The starting design is an antibody Fv directed at a bacterial HicA family toxin from a type II toxin-antitoxin system.

Target sequence: MPPKVRELISQLEKAGFANRGGKGSHRNFVHPNVVKPITVPGKPGDDAKQYIVRAVLRAIEESKNERQ

Starting design: VH: QVQLVQSGAEVKKPGSSVKVSCKASGYTFTDYWMHWVRQAPGQGLEWIGVIDPANGKAAYNQKFKGRATITADKSTSTAYMELSSLRSEDTAVYYCARSPIDGDPDRSLFDVWGQGTLVTVSS VL: QIQLTQSPSSLSASVGDRVTITCSASSSINNMYWYQQKPGKAPKAWIYKTSNLASGVPSRFSGSGSGTDYTLTISSLQPEDFATYYCQQFYKTPLTFGGGTKVEIK

Here is the predicted structure of the unmutated complex.
Amino acid sequence: MPPKVRELISQLEKAGFANRGGKGSHRNFVHPNVVKPITVPGKPGDDAKQYIVRAVLRAIEESKNERQ
Amino acid sequence: QVQLVQSGAEVKKPGSSVKVSCKASGYTFTDYWMHWVRQAPGQGLEWIGVIDPANGKAAYNQKFKGRATITADKSTSTAYMELSSLRSEDTAVYYCARSPIDGDPDRSLFDVWGQGTLVTVSS
Amino acid sequence: QIQLTQSPSSLSASVGDRVTITCSASSSINNMYWYQQKPGKAPKAWIYKTSNLASGVPSRFSGSGSGTDYTLTISSLQPEDFATYYCQQFYKTPLTFGGGTKVEIK
Repeated sequence: MPPKVRELISQLEKAGFANRGGKGSHRNFVHPNVVKPITVPGKPGDDAKQYIVRAVLRAIEESKNERQ
Repeated sequence: QVQLVQSGAEVKKPGSSVKVSCKASGYTFTDYWMHWVRQAPGQGLEWIGVIDPANGKAAYNQKFKGRATITADKSTSTAYMELSSLRSEDTAVYYCARSPIDGDPDRSLFDVWGQGTLVTVSS
Repeated sequence: QIQLTQSPSSLSASVGDRVTITCSASSSINNMYWYQQKPGKAPKAWIYKTSNLASGVPSRFSGSGSGTDYTLTISSLQPEDFATYYCQQFYKTPLTFGGGTKVEIK
């Protein structure tokens, strides 16, 4: 069952990403450990497309790879 | 005009700490990543880490994890880098440099640098 | 981490010469960034996103490349181009620089 866009946004924020906004329904999230911003398209209630789900999960994993 | 002005040169003993400041002016401080980069005498450039001045979240080159602390004060538009447990190989010029946060990777670059702060570690 | 290897480490050339500096990445990246540094000064942004000149950079400079292999070219070397040039990747942390190429005028 695909997650909703709002669930991906919540996961990013919990992992320490900051929402820098974007045009239209797109949201750009940034983290100091992640060079490339992650864009999350769609409305919060939409089902997230699979490629976005994978990209968000990779970004979150990348944000954690630095030993603290 | 956009400017990064750093604190003056420091001479330190091994085992001590140094804190270098970088005051930003002429732009919105929280719109840019603030990076720290160092250059040992006659050597190349080495990235230390970066901070998001809007929220204070920082990331570090693993080499400096545990010794480097990067902070920012939004009220004074000033970033700081503190390096502890200093050794002779930490002798270098330390630079602050900004890069855009705007979410467009095509605009990434260190477009403005501070003048550099020489930190000399000797007994 | 991604290592950047610049070649040559130094070169000496005459005014008017064409100069090419190479930068090889240890794994494929998206773009290369270049900085000019003169003695006693901070680096200056010179080329971004592989081929775009930073503000104020003369048109005799150009950048190209893809994957692992990138170049900075000066089409007709001028006396003010005496400097050290560094490549830099903005693809993955830790951000890394090449070892530099010192350009000297004969």

All structures and binding outcomes here come from computation, not experiment. Binder residues are marked HC (heavy chain) or LC (light chain), unmarked residues belong to the target, and numbering is sequential along each chain.

The heavy chain gathers around target P32. HC W33 lies against V30, H31 and P32, while HC V50, HC K57 and HC A59 also meet the proline. Nearby, HC D52 forms a salt bridge with R20, and HC I101 covers R20 and V30. LC F90 rests on V35, and LC T93 hydrogen-bonds to the N33 backbone. Each variant is built on and compared with the best design so far, called the reference.

## Variant 1: HC W33T and HC G103V

The predicted effect of HC W33T with HC G103V is strongly unfavorable. Threonine is probably too small to replace the indole spanning V30 to P32, and valine adds bulk where glycine grazes N28 and P37. The variant has no reliable pose, so neither explanation can be checked.

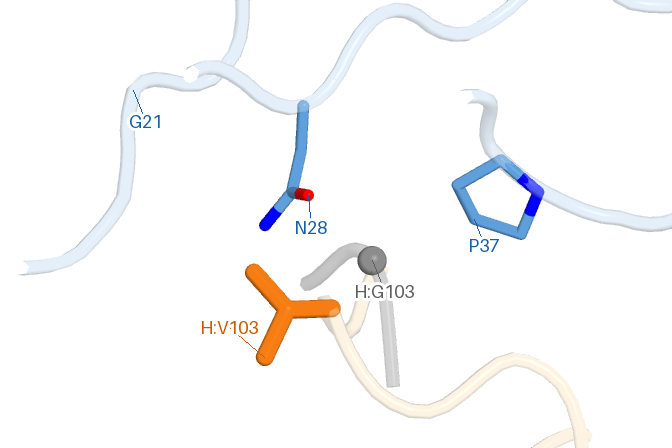
HC G103V is overlaid on the earlier pose near target G21, N28 and P37, with the old residue gray, the new one orange and the target blue. In every panel, a dashed line is a polar contact in that particular model; only those that persist from model to model count as bonds in the text.

## Variant 2: HC V50I and LC F90L

When HC V50I and LC F90L enter the reference, predicted binding weakens. The original residues sit against P32 and V35, respectively. Both edits preserve hydrophobicity, suggesting that shape matters, although the new contacts cannot be assigned with confidence.

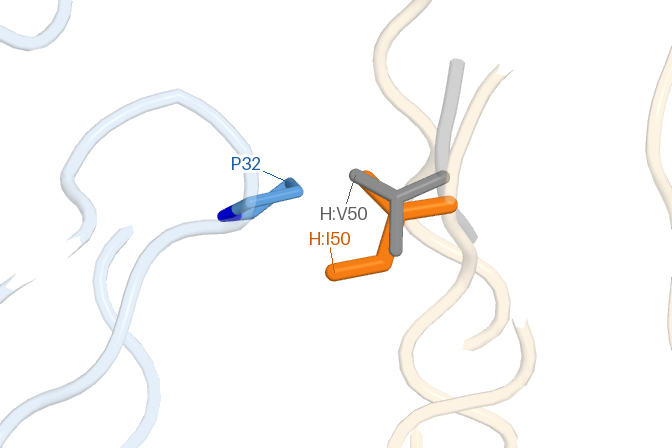
HC V50I is shown beside target P32.

## Variant 3: HC W33F and HC G103N

Carrying HC W33F and HC G103N, the binder is expected to attach far less firmly. No dependable pose emerges. Phenylalanine offers V30, H31 and P32 a smaller ring surface, while asparagine may crowd N28 and P37 or restrict the binder's loop.

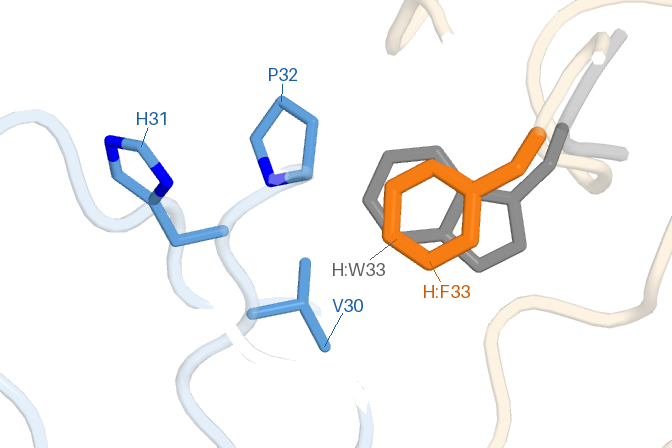
HC W33F is shown with target V30, H31 and P32.

## Variant 4: HC K57L and HC A59M

With HC K57L and HC A59M, binding is expected to fall sharply. In the reference, lysine lies along G16 and P32, and alanine fits against P32 and N33. Methionine may be too long for that space, but the variant's placement is uncertain.

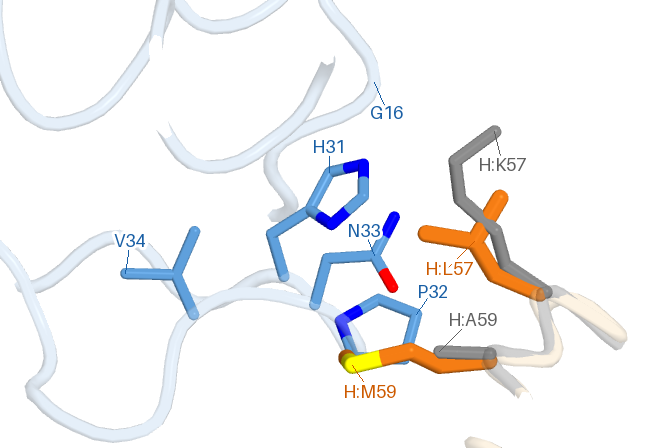
HC K57L and HC A59M are overlaid on the earlier pose near target G16, P32 and N33.

## Variant 5: HC D102L

According to the model, HC D102L likely enhances binding. The aspartate only brushes N28, whereas leucine settles against R20 and P37. A nonpolar side chain plausibly suits the proline ring and the hydrocarbon portion of the arginine. This variant becomes the reference.

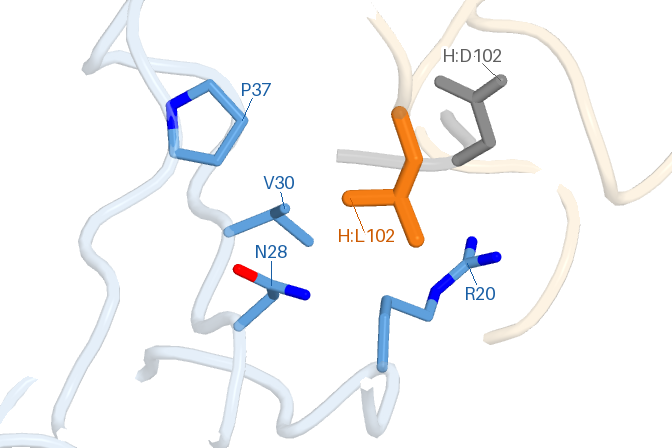
HC D102L is shown among target R20, N28, V30 and P37.

## Variant 6: HC A58M and LC L95Y

Set against the reference, the variant with HC A58M and LC L95Y is a much weaker predicted binder. The original residues make only glancing contact with P32 and V35, respectively. There may be no room for larger replacements, though no trustworthy pose is available to show it.

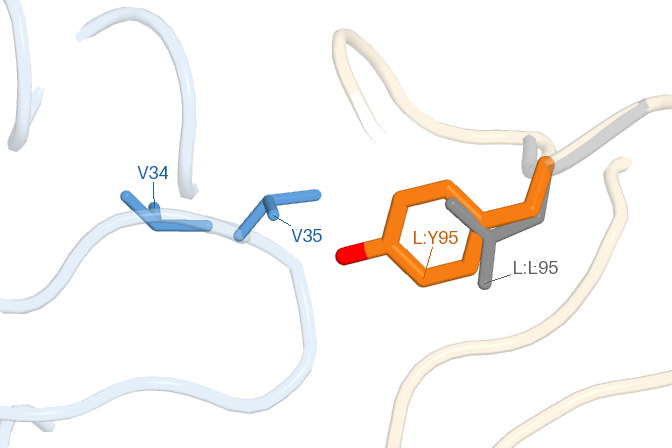
LC L95Y is overlaid on the earlier pose beside target V34 and V35.

## Variant 7: HC S99R and LC N30D

The computed effect of HC S99R with LC N30D is favorable. Neither original residue contacts the target consistently. The arginine now grazes V35, the aspartate just reaches K36, and HC Q62 picks up contact with R67. Attraction between aspartate and lysine could contribute, but neither edit is tested alone. Both are carried forward.

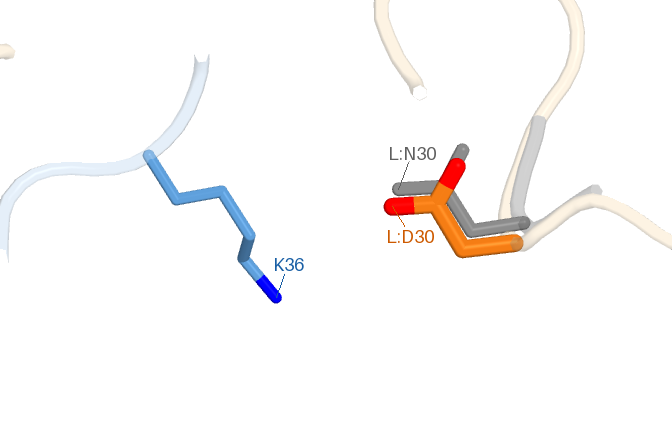
LC N30D is shown with target K36.

## Variant 8: HC K57R and LC P94L

Introducing HC K57R and LC P94L greatly weakens modelled binding. Arginine keeps the lysine's contacts with G16 and P32 and adds a hydrogen bond to the G16 backbone, but loses H31. Leucine brushes Q68, where proline has no steady contact.

Elsewhere, HC V50 leaves P32, HC Q62 leaves R67, and LC T93 loses its bond to the N33 backbone. These losses appear to outweigh the new hydrogen bond.

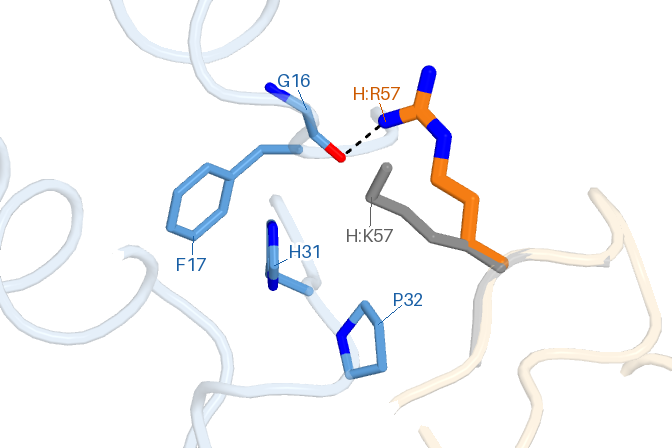
HC K57R is shown with target G16, F17, H31 and P32.

## Variant 9: LC F90R and LC K92R

With LC F90R and LC K92R, the binder is predicted to hold less firmly. Phenylalanine's packing against V35 dwindles to a light touch, and LC R92 skims V35 without the lysine's slight contact with E62. HC P105 gains K36 and P37, and HC D106 forms a salt bridge with K36, but HC L102 loses N28 and P37 and HC Q62 loses R67. A charged group may be a poor partner for the nonpolar V35.

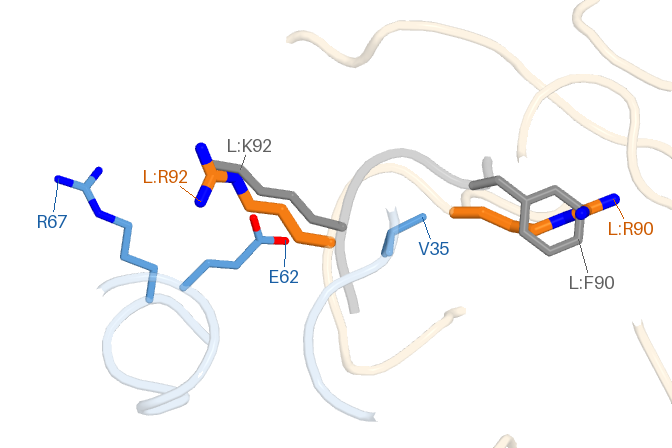
LC F90R and LC K92R are shown with target V35, E62 and R67.

## Variant 10: HC K57F and HC A59W

Once HC K57F and HC A59W are in place, binding is expected to drop steeply. Phenylalanine meets A18 instead of the lysine's G16, H31 and P32. Tryptophan bonds to the G16 backbone and contacts A18, V30 and P32, giving up the alanine's contact with N33.

The binder shifts, gaining hydrogen bonds to the N19 and P32 backbones while HC I101 loses V30 and HC L102 loses R20. The larger rings seem to fit only at the expense of existing packing.

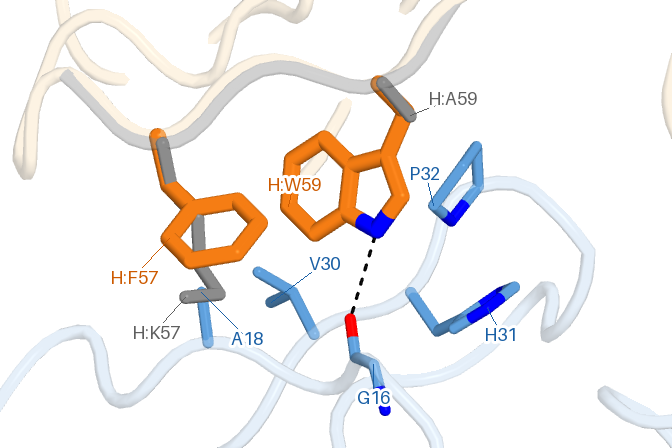
HC K57F and HC A59W are shown near target G16, A18, V30 and P32, with the old binder overlaid on the new pose.

## Variant 11: HC I101E

The model indicates that HC I101E likely diminishes binding by a wide margin. Isoleucine lies against R20 and V30. Although glutamate could in principle pair with R20, the variant finds no convincing pose, suggesting that this site needs nonpolar packing more than an opposite charge.

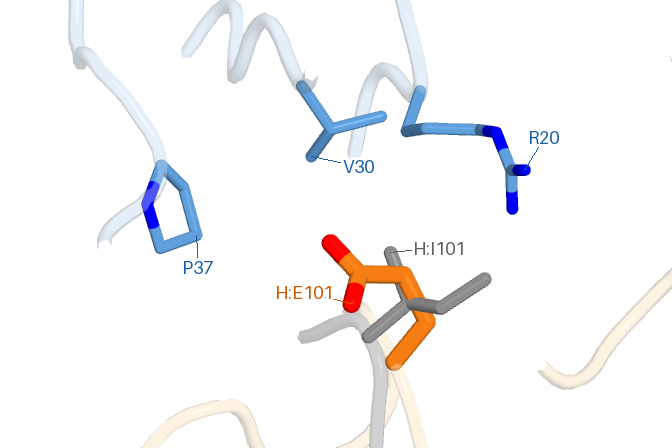
HC I101E is shown with target R20, V30 and P37.

## Variant 12: LC F90M and LC Y91V

Compared with the reference, the variant with LC F90M and LC Y91V is a stronger predicted binder. Methionine trades phenylalanine's packing against V35 for light contact with V35 and K36. Valine grazes V35, as tyrosine does, and also K36 and E62, while HC Q62 loses R67. These contacts do not explain the gain. Both edits join the reference.

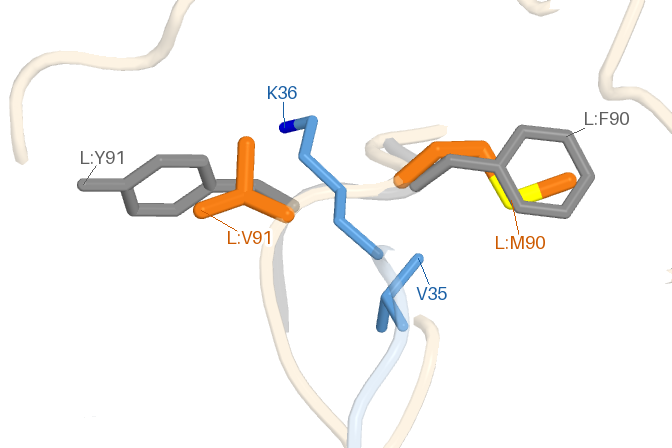
LC F90M and LC Y91V are shown beside target V35 and K36.

## Variant 13: HC W33F and LC M90H

The predicted effect of HC W33F with LC M90H is strongly unfavorable. Phenylalanine retains H31 and P32 but loses V30. Histidine meets V35 more closely than methionine does, yet the binder shifts and LC T93 loses its bond to the N33 backbone. The result fits a need for tryptophan's broad ring without isolating it.

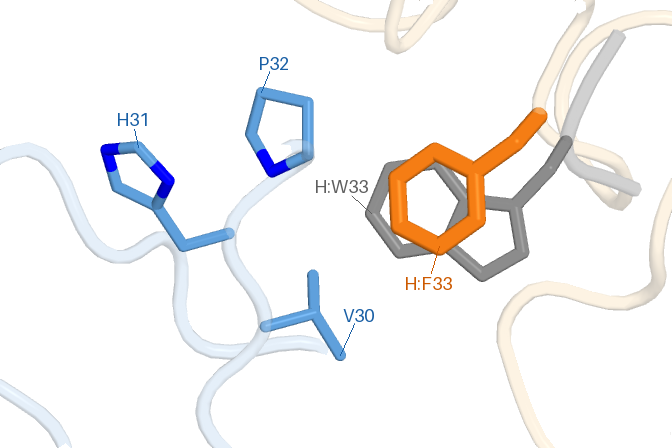
HC W33F is shown against target V30, H31 and P32.

## Variant 14: HC K57R and HC A59L

Bearing HC K57R and HC A59L, the binder is expected to attach much less firmly. Both edits enlarge side chains that already touch P32, the lysine beside G16 and the alanine beside N33. Crowding is plausible, although the new arrangement is unresolved.

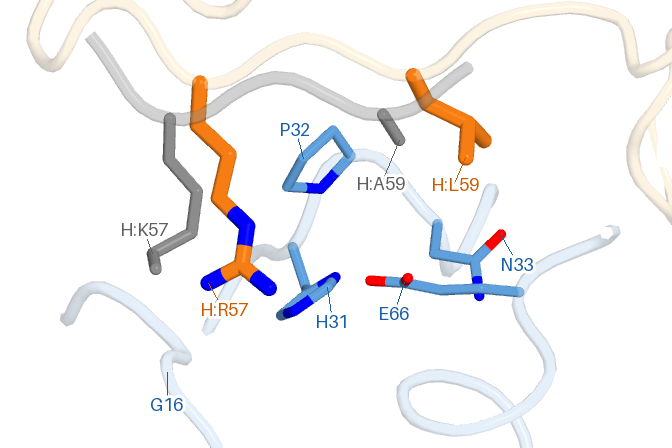
HC K57R and HC A59L are shown with target G16, H31, P32 and N33.

## Variant 15: HC D52S and HC R99Q

With HC D52S and HC R99Q, binding is expected to decrease greatly. Serine cannot reproduce the aspartate's salt bridge with R20, and glutamine replaces an arginine that only skims V35. The missing bridge is a reasonable suspect, but the edits are paired and the pose is uncertain.

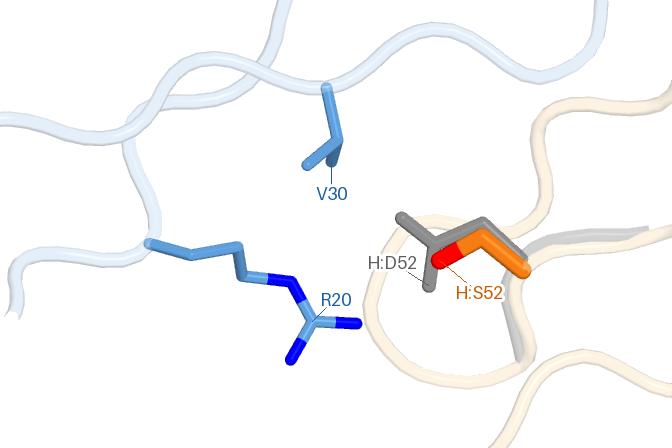
HC D52S is overlaid on the earlier pose near target R20 and V30.

## The final design

Variant 12 is the best overall, with far better predicted binding than the start. It carries HC S99R, HC D102L, LC N30D, LC F90M and LC Y91V.

Final design: VH: QVQLVQSGAEVKKPGSSVKVSCKASGYTFTDYWMHWVRQAPGQGLEWIGVIDPANGKAAYNQKFKGRATITADKSTSTAYMELSSLRSEDTAVYYCARRPILGDPDRSLFDVWGQGTLVTVSS VL: QIQLTQSPSSLSASVGDRVTITCSASSSIDNMYWYQQKPGKAPKAWIYKTSNLASGVPSRFSGSGSGTDYTLTISSLQPEDFATYYCQQMVKTPLTFGGGTKVEIK

Its confidently modelled interface preserves the heavy-chain cluster around P32. HC L102 lies against R20, N28 and P37, the HC T30 backbone hydrogen-bonds to R20, and LC D30 forms a salt bridge with K36.

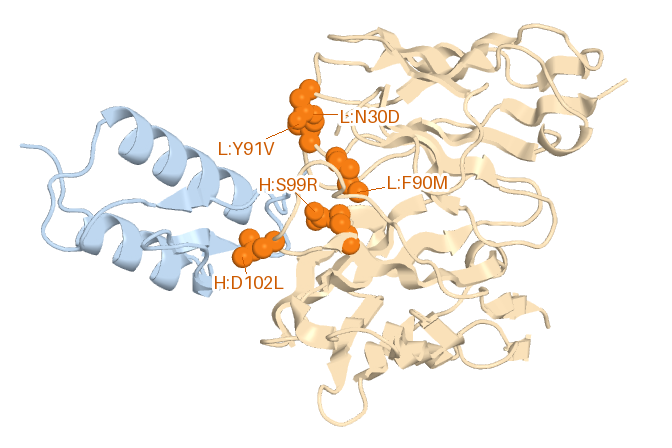
The final complex shows the target in pale blue, the binder in pale orange and the side chains that differ from the start as orange spheres.

## What the target wants

The predictions favor a close fit around P32: a broad aromatic ring at HC 33, compact side chains at HC 50 and HC 59, and lysine at HC 57. They favor aliphatic residues at HC 101 and HC 102 against R20, V30 and P37, the only preferences supported by single edits. In the best model, aspartates at HC 52 and LC 30 pair with R20 and K36, and LC T93 hydrogen-bonds to N33. Near V35, that model has HC R99, LC M90 and LC V91, whose separate contributions are unknown.

The predictions argue against shrinking HC W33, adding bulk at HC 57 to HC 59, replacing HC G103 or removing the charge of HC D52, although all of these come from paired edits. Most directly, they disfavor acidic residues at HC 101 and HC 102, even with the positive R20 close by.